The binder covers a mostly helical surface of a CHAD domain-containing protein from Bacillales. Leucines and a phenylalanine form a nonpolar patch there, with lysines, arginines and glutamines nearby. The binder is an 89-residue minibinder built from helices and two strands.

Target sequence: MENLTAEEKQQSVEAFKSIIRKSEKALSHMKTDAPQTRLLEKRMKAARIGAETLLARWEGRELDVCKTDLIEAKKELASLLLTLPSFLKRSKEGSGQRTYIMRRIEAIKVAVFYLDDLIEKIE

Starting binder sequence: SDEEVIAKLLRIAKDGTVDELVESDDDDAVKALFRAGVSALISLADAGELSREQMIAVAEVLKKIADKYGAMFSLDPETKEIMYEDKDD

Folding the sequences together gives this model.
């Protein structure tokens, strides 16, 4: 985790930005106050906190997120690590989609690691 | 309508014709069916209008379409949670 290159750091931030953009697009077509809408909103909030956690660590930005929200973000991001490997297995070897999924998995692993560290220090 | 889209996807699941569908030359029709199918599944599932078996059957069709199309789609059969991401523009 701590031995990331500048390129790997940029790729990780871009992976979270991509999750956020796609989530925003999907939400624009969904009903408010529906179960799947609330799930996607929670996932998008976790992705925003993930990106902010990386930027705080790597660029010294302020992280203004309460402990409860850090814990929930870690939970949601860890849940993605349970599902994304199956998409990786079904993706075509050497494809752009496979690279895209790999970068998401790596970005999320880094964010969960830093979130875990942050949450532990607050207690 | 959402009911008509779901009925079509259930028929495809019953008939086992998803492989024939995803190999069709009409990529725009397949993409439109995928997007309509995900939307209909979300809507009817949230409304409590689908049995667990119906949701699973539709989800298996949509999963195969998503794999060919290059989108991400899954349904958790226990929680009924849907993960969906369309292909990049």
């Amino acid at each position: 985790m701590e031995n990331l290159t500048a390129e790997e750091k940029q790729q990780s931030v871009e992976a979270f930005k991509s999750i956020i953009r796609k989530s925003e697009k999907a939400l624009s077509h969904m009903k408010t106050d529906a179960p799947q809408t609330r799930l996607l909103e929670k996932r998008m909030k976790a992705a925003r906190i993930g990106a902010e956690t990386l930027l705080a660590r790597w660029e010294g930005r302020e992280l203004d997120v309460c402990k409860t929200d850090l814990i929930e973000a870690k939970k949601e991001l860890a849940s993605l690590l349970l599902t994304l490997p199956s998409f990786l297995k079904r993706s075509k070897e050497g494809s752009g989609q496979r690279t895209y999924i790999m970068r998401r998995i790596e970005a999320i692993k880094v964010a969960v690691f830093y979130l875990d560290d942050l949450i532990e220090k607050i207690e | 309508s959402d009911e008509e889209v779901i009925a079509k996807l259930l028929r495809i699941a019953k008939d086992g014709t998803v492989d024939e569908l995803v190999e069709s030359d009409d990529d725009d029709a397949v993409k439109a069916l995928f997007r309509a199918g995900v939307s209909a599944l979300i809507s009817l599932a949230d409304a409590g209008e689908l049995s667990r078996e119906q949701m699973i059957a539709v989800a298996e069709v949509l999963k195969k379409i998503a794999d060919k199309y290059g989108a991400m789609f899954s349904l958790d059969p226990e929680t009924k949670e849907i993960m969906y991401e369309d292909k990049d523009d």

Every structure and binding outcome here is computed, and none is measured. Each trial mutates the current lead, meaning the best binder so far, which is initially the starting design.

Trial 1 combines G70Y, S74F and M83W. The backbone of binder Gly70 hydrogen-bonds to target Gln97, Ser74 grazes target Phe87, and Met83 rests against target Leu80, Thr83 and Phe87. Against the current lead, predicted binding is much weaker. No reliable pose emerges. Three new aromatic rings may crowd the interface, but their effects cannot be separated.

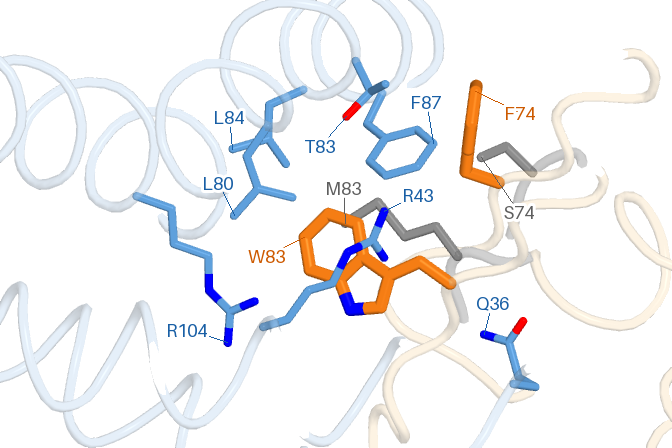
M83W and S74F, with old side chains in gray, new ones in orange and target residues, including Leu80, Thr83, Leu84 and Phe87, in blue. The close-ups each come from a single predicted structure, whose polar contacts are dashed; the discussion ignores those that don't recur across predictions.

Trial 2 makes the helix mutations S43H, K63V and D67E. Binder Ser43 has no stable contact, while Lys63 and Asp67 both lie against target Arg90, the aspartate forming a salt bridge. With these mutations, the modelled association seems to deteriorate sharply. The binder cannot be placed with confidence, so any benefit from removing a positive charge beside the arginine is hidden.

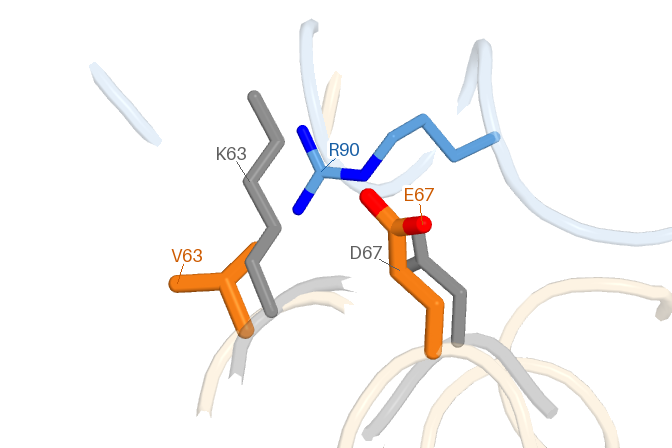
K63V and D67E beside target Arg90.

Trial 3 makes F73L in the binder's first strand, where Phe73 only brushes target Phe87 and Arg90. Given this mutation, binding is expected to be greatly diminished. There is no dependable pose. Such light contacts hardly explain the loss; the ring may instead support the binder's own fold.

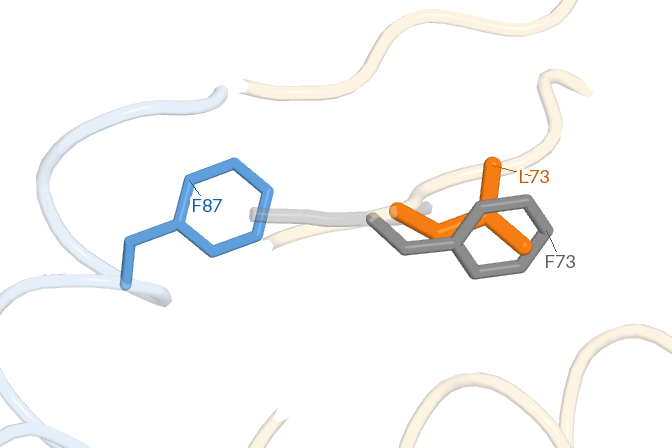
F73L near target Phe87.

Trial 4 makes M83F in the second strand, replacing the methionine that touches target Leu80, Thr83 and Phe87. Once it is made, the predicted interaction is greatly strengthened, and this variant becomes the current lead. Binder Phe83 keeps those partners and adds target Arg43 and Leu84, while binder Lys87 and Asp89 gain contacts with target Lys22 and Lys25, respectively. A rigid, flat ring probably fills the nonpolar patch better than flexible methionine. The tryptophan of trial 1 may be too large, though it was not tested alone.

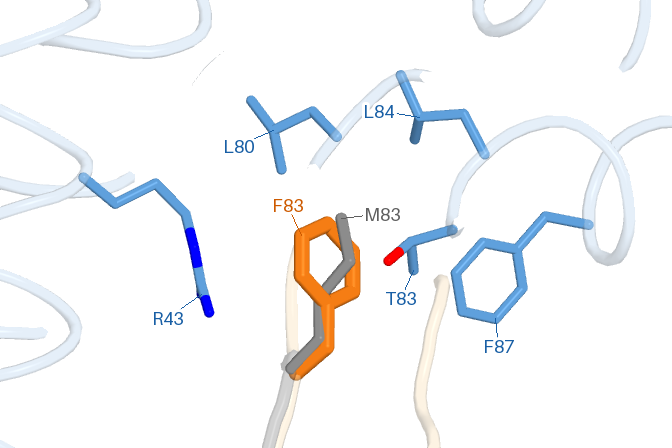
M83F among target Arg43, Leu80, Thr83, Leu84 and Phe87.

Trial 5 makes K87P in the binder's tail. Lys87 touches target Gln97 and Tyr100 and has a backbone hydrogen bond to target Lys22. With proline, the modelled complex seems far more loosely bound. Pro87 holds no stable contact, and binder Asp46 loses target Ala34 and Gln36, although binder Arg35 and Tyr84 reach target His29 and Ala26. These scattered changes suggest a shift of the whole binder, which may matter more than the lysine itself.

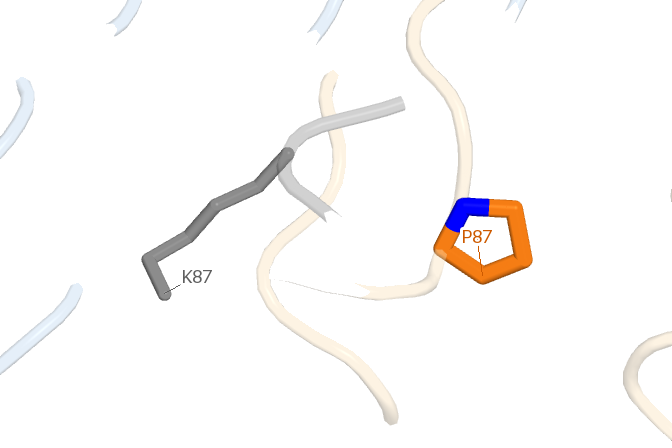
Close-up of K87P in the binder.

Trial 6 combines A71N, F73E and K87Y. Binder Ala71 skims target Gln97, Phe73 skims target Phe87 and Arg90, and Lys87 meets target Lys22, Gln97 and Tyr100. Relative to the current lead, computed binding is far weaker. No trustworthy pose results. Losing Phe73 could be enough, judging from trial 3, but the other mutations may contribute.

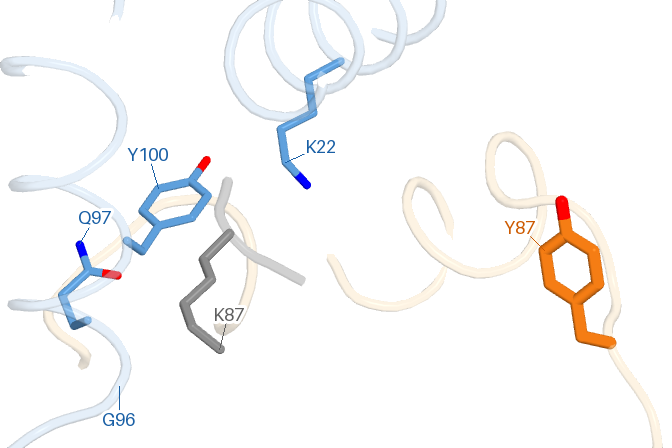
K87Y with target Lys22, Gly96, Gln97 and Tyr100.

Trial 7 introduces D46Q, D67W and E81W. Binder Asp46, in the third helix, lies against target Ala34, Pro35 and Gln36 and hydrogen-bonds to that glutamine's backbone. Asp67 pairs with target Arg90, and Glu81 touches target Leu39. The predicted association deteriorates severely, leaving no clear binding arrangement. Removing three acids may be costly against a surface rich in positive charge, as may adding two bulky rings.

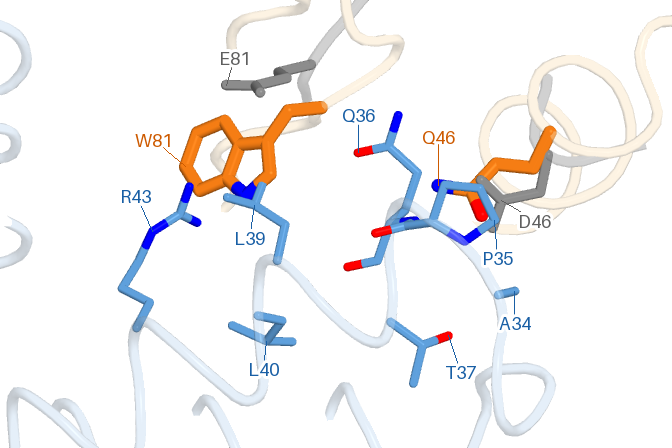
D46Q and E81W near target Ala34, Pro35, Gln36 and Leu39.

Trial 8 makes D15E, D28S and K80R. Binder Asp15 and Asp28 sit in helices without lasting target contacts, and Lys80, in the second strand, bonds through its backbone to target Gln36. Given these mutations, binding is expected to improve, and all three enter the current lead. Arg80 keeps the same backbone bond and the other two still make no stable contact, so the contacts do not explain the gain.

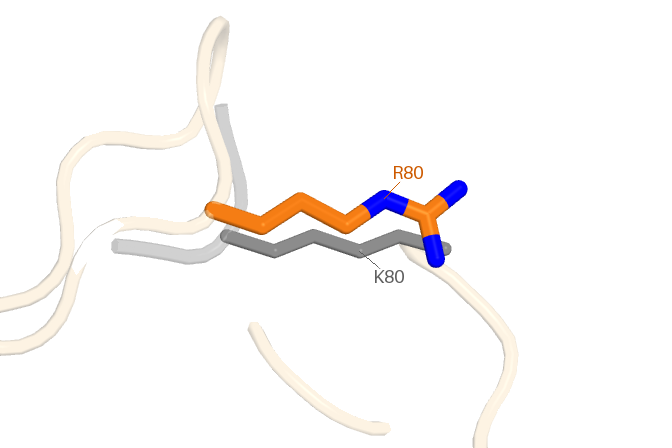
Close-up of K80R in the binder.

Trial 9 brings together Q54E, K63R and K87P. Binder Gln54 has no regular target partner, Lys63 lies against target Arg90, and Lys87 contacts target Lys22, Gly96, Gln97 and Tyr100. Once the mutations are made, the predicted interaction is roughly preserved, and the current lead stays. Glu54 remains unengaged and Arg63 takes the lysine's place. This time Pro87 keeps the backbone bond to target Lys22, suggesting that the cost of proline depends on the surrounding sequence.

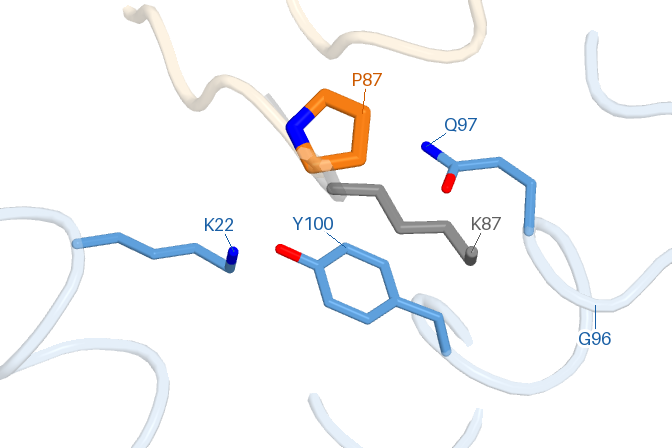
K87P with target Lys22, Gly96, Gln97 and Tyr100.

Trial 10 reverses a charge in the fourth helix with R52E. Binder Arg52 has no persistent contact with the target. With glutamate, the modelled complex seems more loosely bound. Glu52 finds no partner either, and binder Lys87 loses touch with target Gln97. The effect is presumably indirect.

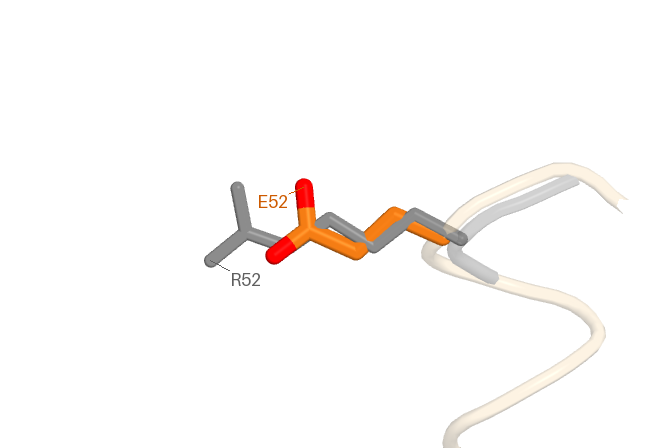
Close-up of R52E in the binder.

Trial 11 combines D46Y, M72I and E81F. Binder Asp46 engages target Ala34 through Gln36, Met72 reaches from the first strand to target Leu84, Phe87 and Ile101, and Glu81 meets target Leu39. Compared with the current lead, predicted binding is much weaker, and the pose is uncertain. Tyrosine may be unable to reproduce the aspartate's hydrogen bond, and branched isoleucine may lack methionine's reach, but neither effect is isolated.

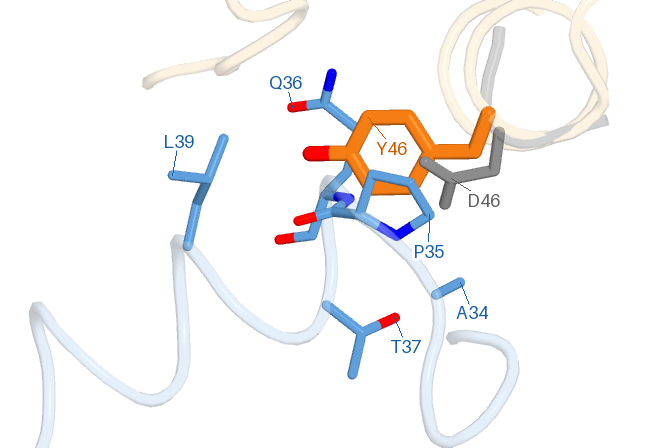
D46Y beside target Ala34, Pro35, Gln36, Thr37 and Leu39.

Trial 12 makes D25L, V30L and K63R. Binder Asp25, in a loop, and Val30, in the third helix, have no stable target contacts; Lys63 sits against the like-charged target Arg90. The modelled association seems to improve, and all three mutations join the current lead. Neither leucine engages the target, and Arg63 stays beside the same arginine.

Elsewhere, binder Ile82 gains a backbone hydrogen bond to target Arg43, Phe83 regains target Thr83, and Arg35 approaches the like-charged target Lys25. Binder Lys87 releases target Lys22, Gln97 and Tyr100. The mutations may subtly reseat the second strand, though none can be credited alone.

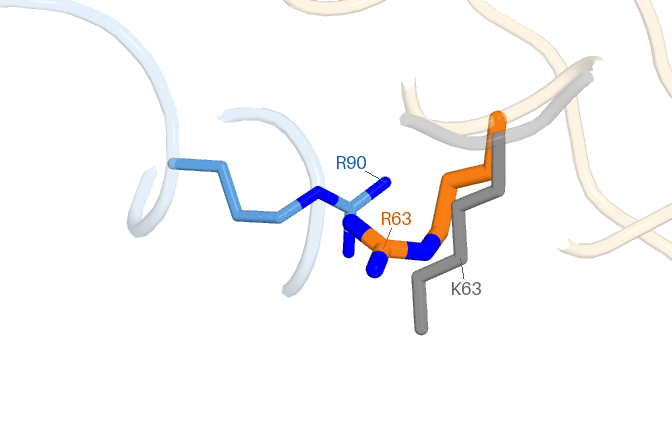
K63R beside target Arg90.

Trial 13 makes Y84S in the second strand, where binder Tyr84 only grazes target Ala26. Given serine, expected binding is sharply diminished. No convincing pose is found. As with binder Phe73, the light contact does not account for this, and the ring may help hold the strands in shape.

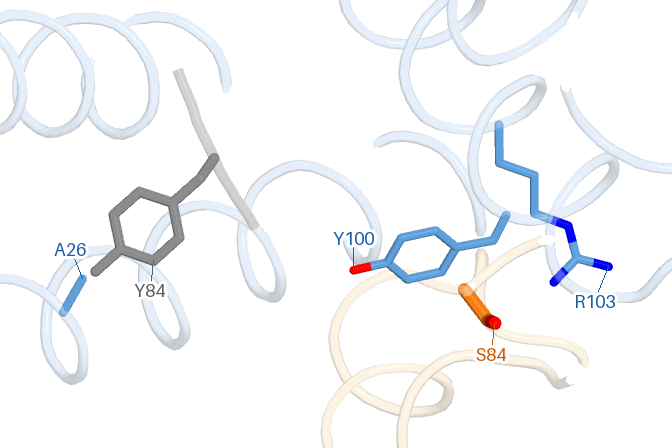
Y84S with target Ala26, Tyr100 and Arg103.

Trial 14 combines G70P, I82H and F83L. Binder Gly70 bonds through its backbone to target Gln97, Ile82 does so to target Gln36 and Arg43, and Phe83 occupies the nonpolar patch. Once these are replaced, the computed interaction is badly undermined, with no reliable placement of the binder. Proline restricts the loop, histidine adds polarity and leucine offers less surface than a ring; any of these might be responsible.

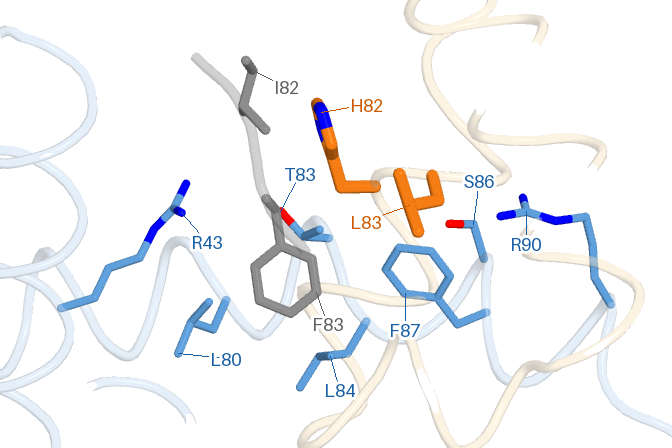
F83L and I82H near target Arg43, Leu80, Thr83, Leu84 and Phe87.

Trial 15 introduces S43Q, D46F and E81M. Binder Ser43 brushes target Lys31, Asp46 holds target Ala34 through Gln36, and Glu81 touches target Leu39. The modelled complex seems much more loosely bound. Gln43 remains marginal, Phe46 lies on target Asp33, Ala34 and Pro35 without the aspartate's hydrogen bond, and Met81 adds target Pro35 and Gln36. Binder Tyr84 replaces Ile42 against target Met30. Backbone bonds from binder Arg80 to target Gln36 and from binder Ile82 to target Arg43 also disappear, so the added packing apparently fails to repay the lost hydrogen bonds.

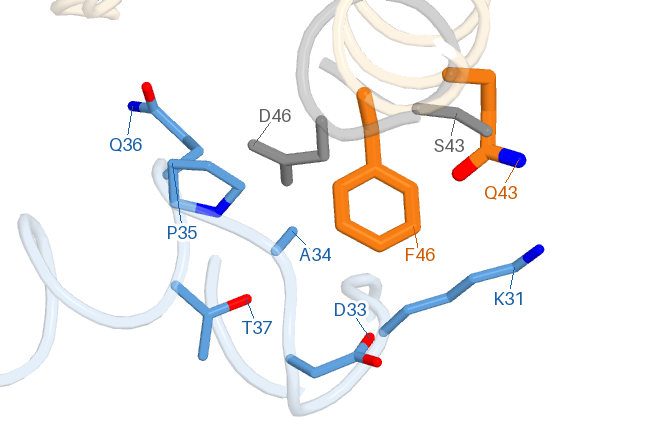
D46F and S43Q near target Lys31, Asp33, Ala34, Pro35 and Gln36.

Trial 16 makes D86K in the tail, where the backbone of binder Asp86 hydrogen-bonds to target Lys22. Against the current lead, predicted binding is far weaker. The pose is too uncertain to read, but a positive charge plausibly suits the neighborhood of target Lys22 and Lys25 poorly.

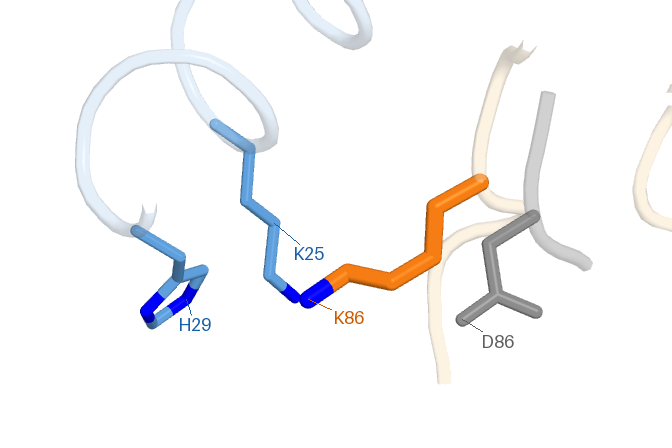
D86K with target Lys25 and His29.

Trial 17 makes A29S in the third helix, where binder Ala29 has no lasting target contact. With serine, the modelled association seems to hold, and the current lead is retained. Ser29 also stays unengaged, while binder Gly70 loses its bond to target Gln97. That bond may therefore contribute little.

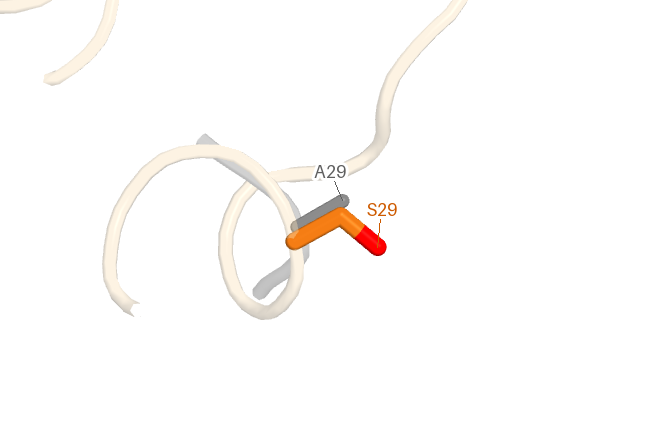
Close-up of A29S in the binder.

Trial 18 shortens a side chain with I82V. Binder Ile82 rests on target Gln36 and forms backbone hydrogen bonds to it and to target Arg43. Given valine, binding is expected to diminish. Val82 keeps the glutamine contacts but loses the bond to the arginine, suggesting that isoleucine helps position the strand's backbone.

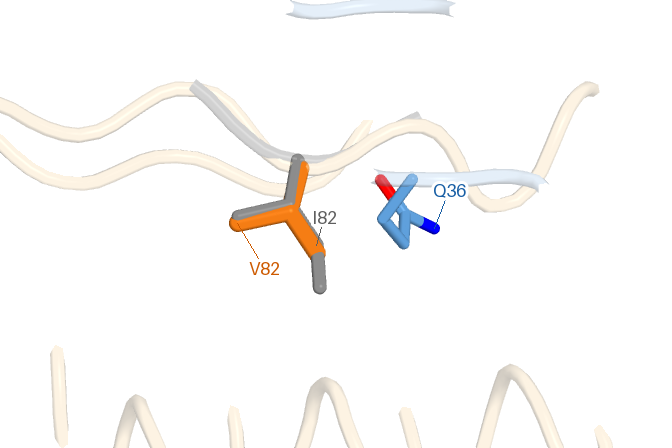
I82V beside target Gln36.

Trial 19 combines E81V, I82Y and D86S. Binder Glu81 touches target Leu39, Ile82 bonds to target Gln36 and Arg43, and Asp86 bonds to target Lys22. Once the mutations are made, the predicted interaction is heavily undermined. Val81 adds target Pro35 and Gln36, Ser86 keeps its backbone bond, and binder Lys87 reaches target Gly96 and Tyr100. However, Tyr82 lacks the bond to target Arg43, and binder Ile42 leaves target Met30 and Gln36. These losses, perhaps with the missing negative charges, seem to outweigh the gains.

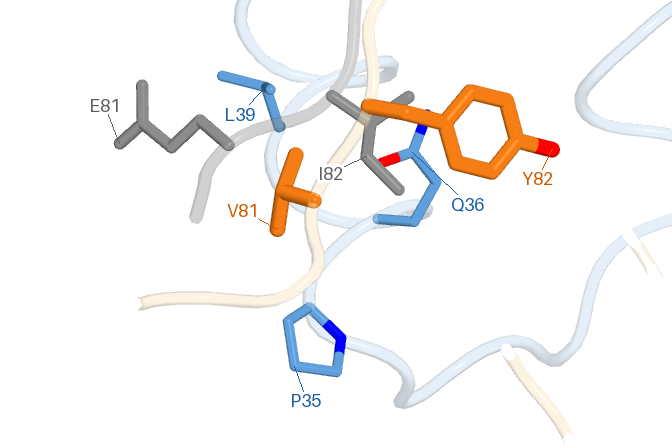
I82Y and E81V with target Pro35, Gln36 and Leu39.

The best design overall comes from trial 12 and carries D15E, D25L, D28S, V30L, K63R, K80R and M83F. Its interface is confidently modelled, and its predicted binding is far better than that of the starting design.

Final binder sequence: SDEEVIAKLLRIAKEGTVDELVESLDDSALKALFRAGVSALISLADAGELSREQMIAVAEVLRKIADKYGAMFSLDPETREIFYEDKDD

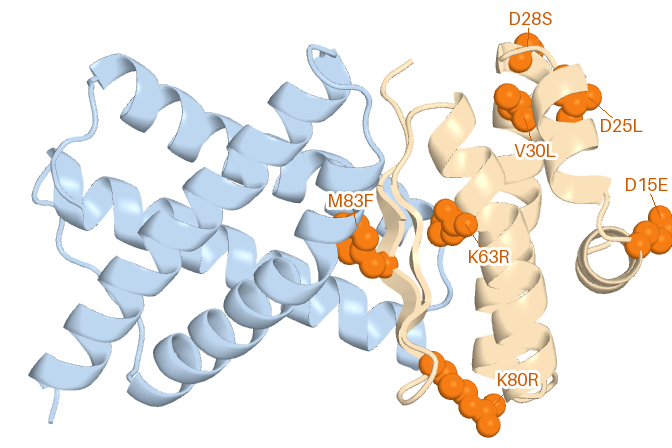
The whole final complex, with the target in pale blue, the binder in pale orange and side chains that differ from the start as orange spheres.

For this target, the predictions favor phenylalanine at binder position 83, covering target Leu80, Thr83, Leu84 and Phe87, with binder Met72 sharing the patch. M83F is the only mutation that improves predicted binding when tested alone. They also favor a second strand whose backbone bonds to target Gln36 and Arg43, with isoleucine preferred to valine at position 82.

Around this core, the favored design is acidic. Binder Asp46 bonds to the backbone of target Gln36, Asp67 pairs with target Arg90, Glu85 meets target Tyr100 and Arg104, and the tail's Asp86, Asp88 and Asp89 face target Lys22 and Lys25. Of these acids, only Asp86 is tested alone, so the case for the others is less direct.

The predictions argue for keeping the aromatic rings of binder Phe73 and Tyr84 despite their light contacts. They argue against reversing the charge at binder positions 52 or 86, and against combinations that put bulkier residues at 46 and 81. Proline at binder position 87 is a risk that appears to depend on the rest of the sequence.